# Editing a minibinder against RspR

The target is the HTH-type transcriptional repressor RspR from Atribacteria.

Target sequence: MALIKKDLFEEAYTIIKEMIMEGNLKPGERLVQEQIARNLGISRTPVMHALRILETEGLLTANPRTKVMQVRDLSQEELVTIFEIRLCIEPLATRYACQVITDEAVEELEKNFTAAFKNKNEKEYRRLDNKLHTYISEICPNRDLRDFTIRSGLISRFLIKGLIRPPRETYYEHLQVLEAFRKKQPQEAEKAMREHIKITLAYIQRSGKEE

Starting minibinder: NNFEEFLKKYKELLKDLFAYAAEAKKSGASLAEVKERFWQFNMELARMAREGKIDEKTMQKTVFDFLKIMFTLEDLI

Co-folded model of the target and the binder:
Amino acid sequence: MALIKKDLFEEAYTIIKEMIMEGNLKPGERLVQEQIARNLGISRTPVMHALRILETEGLLTANPRTKVMQVRDLSQEELVTIFEIRLCIEPLATRYACQVITDEAVEELEKNFTAAFKNKNEKEYRRLDNKLHTYISEICPNRDLRDFTIRSGLISRFLIKGLIRPPRETYYEHLQVLEAFRKKQPQEAEKAMREHIKITLAYIQRSGKEE
Amino acid sequence: NNFEEFLKKYKELLKDLFAYAAEAKKSGASLAEVKERFWQFNMELARMAREGKIDEKTMQKTVFDFLKIMFTLEDLI
């Protein structure tokens, strides 16, 4: 019971973050603290704390005057910029992650991606896509690159959009990264991640022009 | 010219970043606002690179430099 009260912030944070990542809280949706607290069956204080952490991570934004929080809604230009910056950082973080990722982690990621893809489970595929990019950044042994990807909120900002390209296009690209990890080929892992991000950037740019 | 415009914008972004960080430290304000201002600066840099006002290498180096500055300020706050 005491641990449950101690963990209310962490539970609220986890639940709200999952709702955003799964698309249950849509981009631009305003977050009413009282309603969230009621829905979760807890007080407003741990909810408010969770929302502030999510804002710091880049998943939420607040109106400067009213302090009303909402799920970040990224314009097409913002997505282009995020992916341009990702090209500067994430492929190199992937090279370093290759040095430390375990065979067990690679096997689990590949198994789960393949199952989600073959079962056409796009919700799970989206979750795994988010997990792959987050995990690579978290295990990256280079502190500057880890800070650039995690502390900057770079990855968090784009994850709100969900799947930008369909799994049939990205699945084999993800497998190329995982294959390079399995073979202990850091430069090939970096190259595979760079190409993956480049293709998505081109897709975003092409989609903006069709509007 | 493009180099002078880049230098002017670069200096303005640094000045703004330090001003926001100083205000956050003084008032105890949220780091989210400082980080948001930092991200707006990165957006401007990428925009300049797309417009051909700076090359891609200059944009990349500047993004890295600003990220390191932001983390140093965050650790001090």

Every structure here is a prediction, and every statement about binding is inferred from those structures rather than measured.

## Ala49Tyr

The starting design is the first reference, and its Ala49, on helix 2, has no steady contact with the target. Tyrosine here is predicted to boost binding greatly, and this mutant becomes the reference.

The ring only grazes target Glu84. Elsewhere, binder Trp39 trades target Ile85 and Leu154 for Ile82 and Glu78, hydrogen-bonding to the latter, while binder Glu36 loses its salt bridge to target Arg157. The gain may reflect a resettling of helix 2, since the tyrosine's own contact explains little.

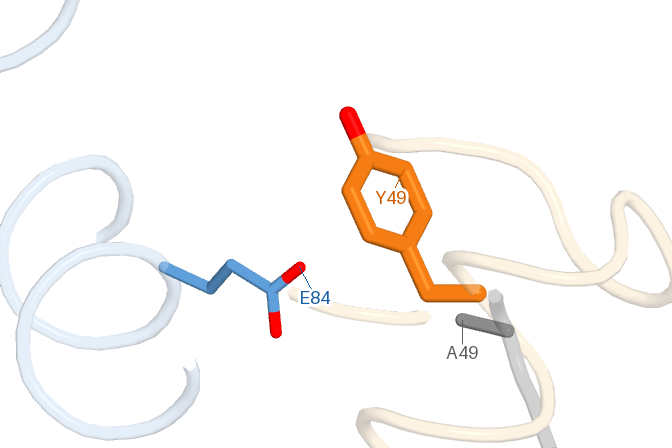
Ala49Tyr beside target Glu84, with the old side chain gray, the new one orange and target residues blue. Only one of the repeated predictions is pictured each time, with dashes for its possible hydrogen bonds; only those that persist from model to model count as bonds in the text.

## Met43Lys

Binder Met43, on helix 2, lies against target Glu77, Glu78 and Thr81. With lysine, the design is far less likely to bind, by the model, and Met43 stays.

No reliable pose emerges. Although the glutamates might seem to invite a positive charge, their side chains also contain nonpolar carbons. Methionine probably covers these and the threonine without the cost of partly burying a charge.

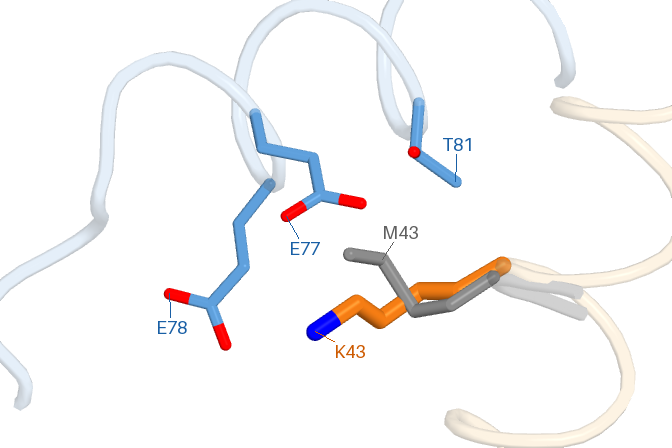
Met43Lys with target Glu77, Glu78 and Thr81.

## Arg50Gly

Binder Arg50, also on helix 2, forms salt bridges with target Glu77 and Glu84, hydrogen-bonds to Thr81 and rests against Val80 and Glu84. The glycine mutant is a much poorer predicted binder and is set aside.

The model cannot place it with confidence. Glycine has no side chain to make these interactions, and its flexibility may also loosen the helix.

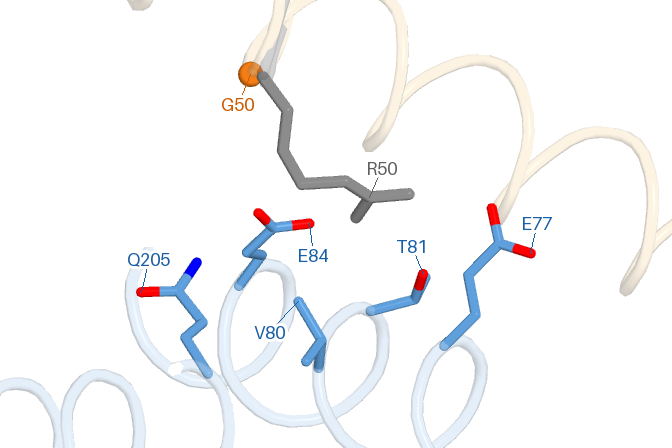
Arg50Gly laid onto the reference pose, with target Glu77, Val80, Thr81, Glu84 and Gln205.

## Glu36Tyr

On helix 2, binder Glu36 pairs with target Arg72 but also sits near the like charge of target Glu78. Tyrosine is predicted to be strongly deleterious, so the reference keeps glutamate.

The binding position becomes uncertain. The salt bridge is probably worth more than any relief from repulsion, though the bulky ring could also fit badly.

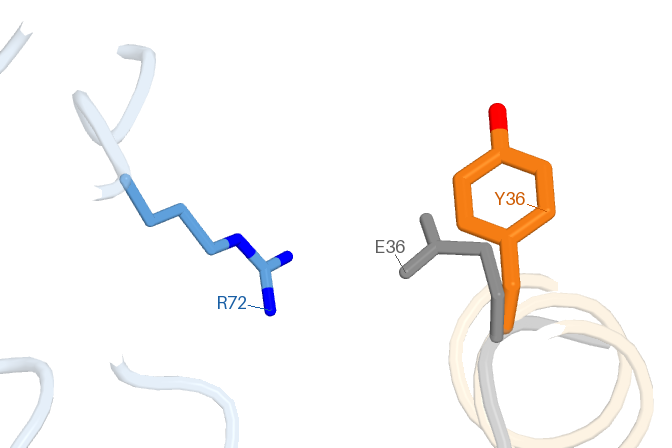
Glu36Tyr near target Arg72.

## Met59Phe

Binder Met59, on helix 3, just brushes target Glu84, Ile85 and Cys88. Phenylalanine makes a better predicted binder, and the edit joins Tyr49 in the reference.

The ring settles against target Glu84 and Cys88. A broad, rigid side chain likely fills space that flexible methionine occupies only loosely.

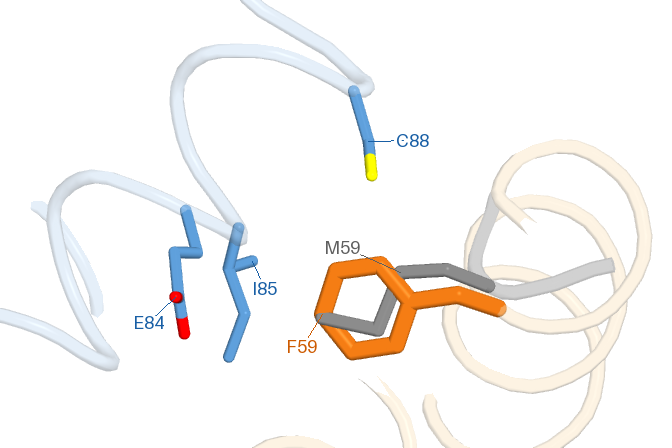
Met59Phe with target Glu84, Ile85 and Cys88.

## Lys57Glu

Binder Lys57 is on helix 3 and makes no lasting contact with the target. Reversing its charge is predicted to be neutral, and the reference is unchanged.

Glutamate finds no partner either, which probably explains why the sign of the charge matters so little.

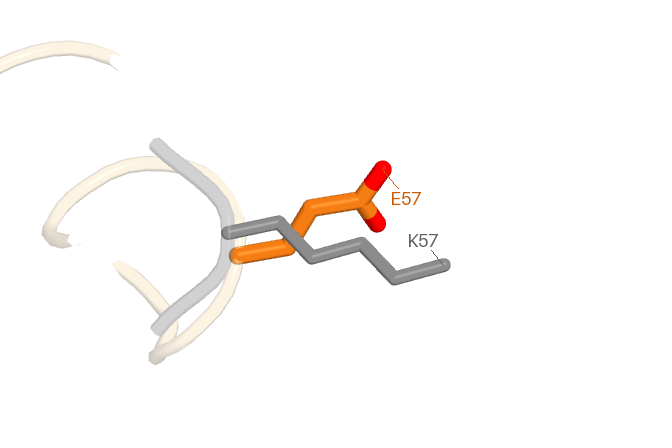
Lys57Glu, with no target residue close enough to be drawn.

## Asp16Asn, Phe59Arg and Phe64Ile

Binder Asp16, on helix 1, has no steady target contact. On helix 3, Phe59 meets target Glu84 and Cys88, and Phe64 meets target Ile89 and Phe148. Together the edits are predicted to diminish binding sharply, and none is kept.

The complex has no dependable pose. Removing both rings from a largely nonpolar surface is a plausible cause, but the individual effects cannot be separated.

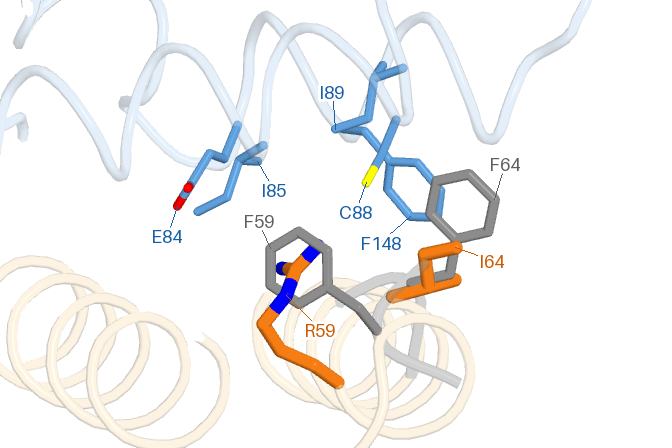
Phe59Arg and Phe64Ile laid onto the reference pose, with target Glu84, Ile85, Cys88, Ile89 and Phe148.

## Glu36Asp, Arg50Gln and Leu67Thr

Binder Glu36 pairs with target Arg72, binder Arg50 bridges target Glu77 and Glu84, and binder Leu67, on helix 3, leans on target Phe148. By the model, this mutant is much less likely to bind, and the reference stands.

Its placement is unresolved. Aspartate shortens the acid's reach, glutamine removes a positive charge and threonine offers less nonpolar surface. Any of these could contribute.

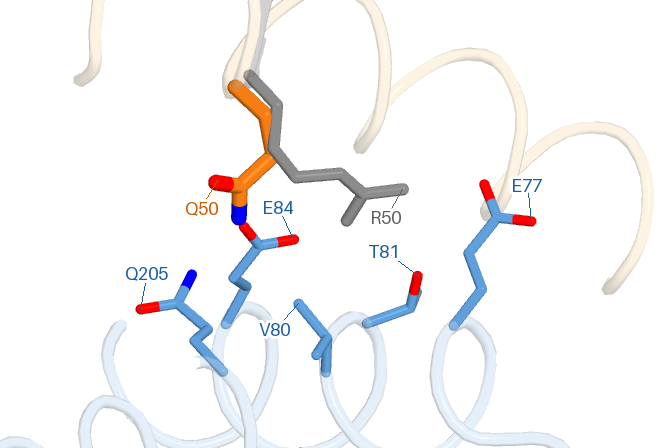
Arg50Gln laid onto the reference pose, with target Glu77, Val80, Thr81, Glu84 and Gln205.

## Lys35Leu, Glu36Trp and Phe71Gln

Binder Lys35, on helix 2, touches target Thr56, while its neighbor Glu36 pairs with target Arg72. On helix 3, binder Phe71 lies against target Asp147, Phe148, Arg151 and Ser152. The combination is predicted to be deleterious and is dropped.

In the binder, Leu35 still reaches target Thr56, Trp36 has no steady partner, and Gln71 touches target Arg143 instead. Binder Phe64 and Lys68 both lose target Phe148, and binder Glu74 approaches the like charge of target Asp147. Helix 3 appears to shift, though no single edit can be blamed.

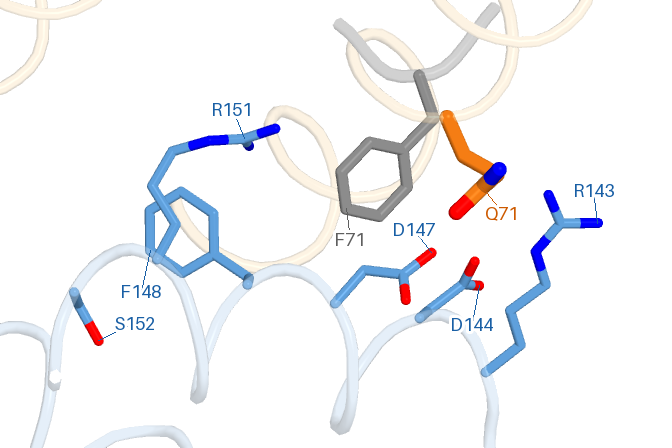
Phe71Gln with target Arg143, Asp144, Asp147, Phe148, Arg151 and Ser152.

## Ala32Gly

Binder Ala32, on helix 2, rests its methyl group on target Glu55. Glycine leaves predicted binding about the same, and the reference retains alanine.

The contact disappears, suggesting that this small point of packing contributes little.

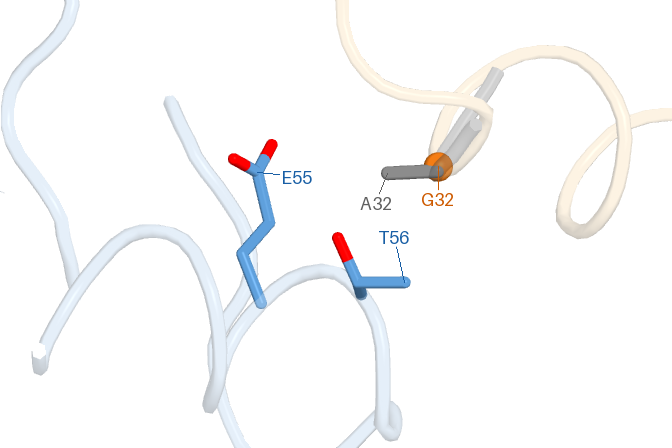
Ala32Gly beside target Glu55 and Thr56.

## Glu36Arg, Ala46Pro and Phe59Tyr

Binder Glu36 pairs with target Arg72, binder Ala46 on helix 2 sits against target Thr81, and binder Phe59 covers target Glu84 and Cys88. The result is a far poorer predicted binder, so all three edits are discarded.

No convincing pose is found. Arginine would put a positive charge near target Arg72, and proline interrupts a helix's backbone hydrogen bonds. With those liabilities present, the mutant says little about tyrosine at 59.

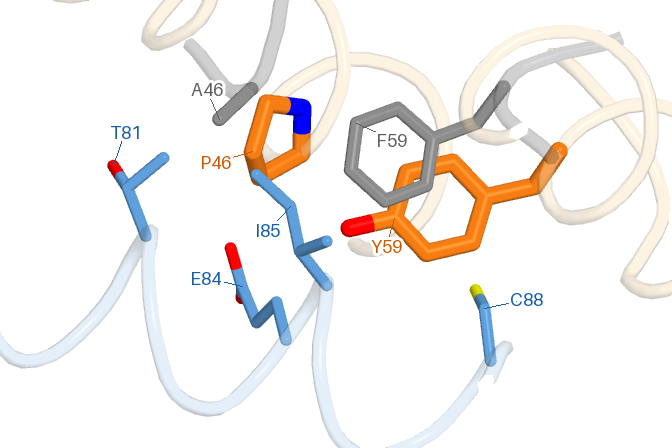
Phe59Tyr and Ala46Pro with target Thr81, Glu84, Ile85 and Cys88.

## Arg50Pro

Binder Arg50 spans target Glu77, Val80, Thr81 and Glu84. Proline is predicted to diminish binding severely and is not adopted.

The model again finds no trustworthy arrangement. Like glycine, proline lacks arginine's charge and reach, and it may distort the helix as well.

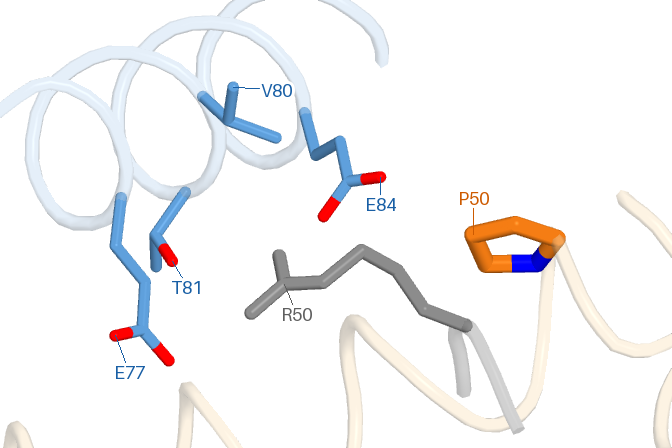
Arg50Pro with target Glu77, Val80, Thr81 and Glu84.

## Lys35Ile, Glu36Leu and Glu74Ile

Binder Lys35 touches target Thr56, while binder Glu36 and Glu74, the latter on helix 3, form salt bridges with target Arg72 and Arg151, respectively. These edits are predicted to be highly deleterious, leaving the reference in place.

Binder Ile35 only skims target Arg157, binder Leu36 has no steady contact, and binder Ile74 hardly reaches target Arg151. Binder Val63 gains contact with target Cys88, but the design has probably given up useful charge pairs for too little packing.

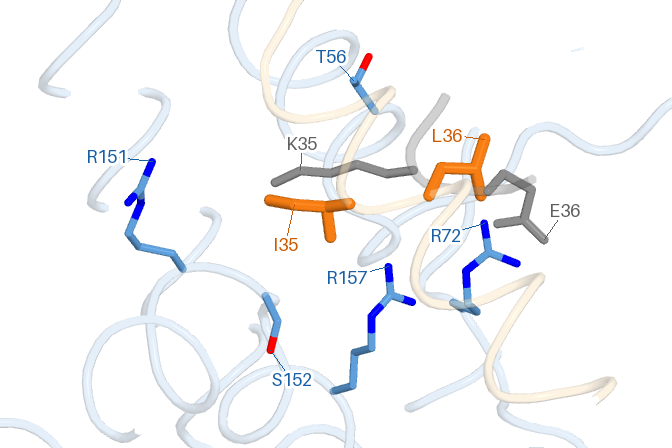
Lys35Ile and Glu36Leu with target Thr56, Arg72, Arg151, Ser152 and Arg157.

## Val63Ser

Binder Val63, on helix 3, nestles against target Ile85. Serine makes binding much less likely, by the model, and valine is retained.

The pose is no longer well defined. A small polar side chain probably leaves a gap beside the isoleucine, which offers its hydroxyl no hydrogen-bond partner.

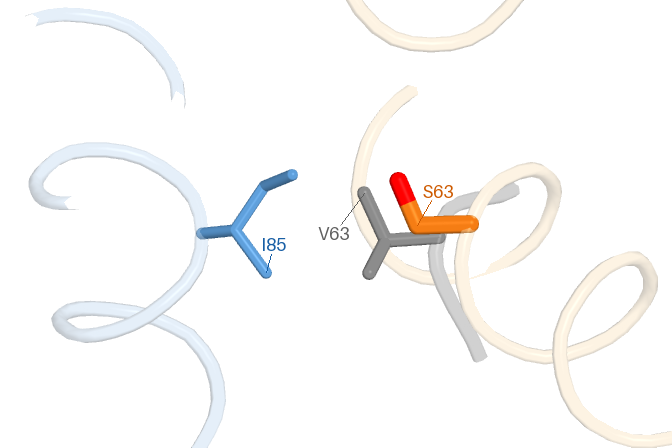
Val63Ser laid onto the reference pose, beside target Ile85.

## Arg50Lys

Binder Arg50 engages target Glu77 and Glu84 by charge and Thr81 by a hydrogen bond. Lysine, which is also positive, yields a much poorer predicted binder, and Arg50 remains.

This mutant cannot be docked confidently, so charge alone seems insufficient. Arginine's longer side chain ends in a flat guanidinium group that donates hydrogen bonds in several directions, a likely advantage over every replacement tried here.

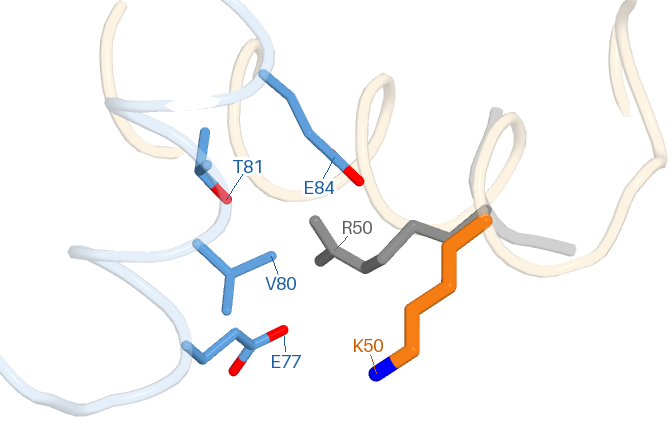
Arg50Lys with target Glu77, Val80, Thr81 and Glu84.

## Phe64Tyr

Binder Phe64 contacts target Ile89 and Phe148. Adding a hydroxyl is predicted to be neutral, and the reference keeps phenylalanine.

Tyrosine holds on to target Phe148 and exchanges Ile89 for Cys88, also hydrogen-bonding to that cysteine's backbone. The gains and losses may simply balance.

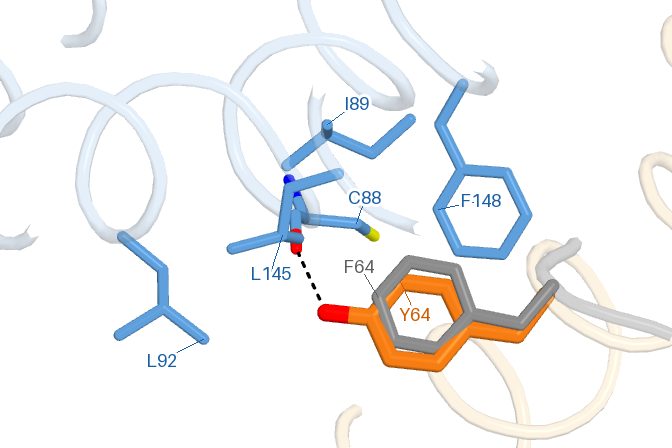
Phe64Tyr with target Cys88, Ile89, Leu92, Leu145 and Phe148.

## Ala22Lys, Lys57Glu and Met70Gln

Binder Ala22, on helix 1, and Lys57 have no steady target contacts, while binder Met70, on helix 3, lightly touches target Arg151 and Ser152. This set is predicted to boost binding and becomes the reference.

None of the new residues contacts the target steadily, so contacts do not explain the gain. Lys57Glu was neutral alone, but the credit within this combination cannot be assigned.

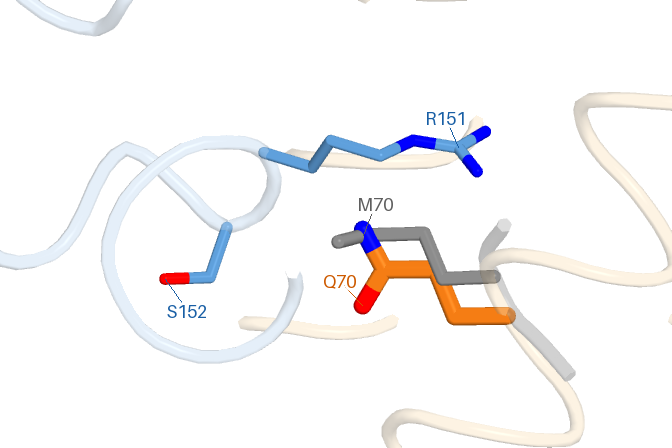
Met70Gln near target Arg151 and Ser152.

## The final design

The best design carries Ala22Lys, Ala49Tyr, Lys57Glu, Met59Phe and Met70Gln. It is a far better predicted binder than the start, with a confidently modelled interface.

Final sequence: NNFEEFLKKYKELLKDLFAYAKEAKKSGASLAEVKERFWQFNMELARMYREGKIDEETFQKTVFDFLKIQFTLEDLI

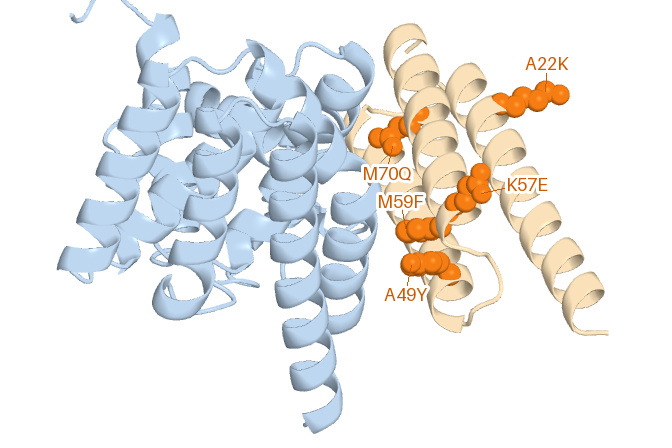
The final complex, with the target pale blue, the binder pale orange and side chains that differ from the start as orange spheres.

## What the target wants from a binder

Binder helices 2 and 3 carry the interface. Against the target helix bearing Glu77, Thr81 and Glu84, the predictions favor arginine specifically at binder position 50 and methionine over lysine at 43, with Trp39, Ala46 and Arg47 alongside. They also favor tyrosine at 49, although it has no steady target contact in the final model.

Over target Ile85, Cys88, Ile89 and Phe148, they favor nonpolar packing from the binder: phenylalanine at 59, valine at 63 and either phenylalanine or tyrosine at 64. Binder Leu67 and Phe71 also cover target Phe148, but were changed only in combinations.

Around this packing, the predictions favor keeping complementary charges. The clearest case is binder Glu36, which pairs with target Arg72 and, in the final model, Arg157. Binder Lys68 pairs with target Asp144, and binder Glu74 and Asp75 with target Arg151, though none is tested alone.

Binder positions 32 and 57 tolerate the edits tried. The changes to avoid, by the model, are replacing Arg50, trading salt-bridging acids for uncharged bulk, putting polar groups at 43 or 63, and probably placing proline in helix 2.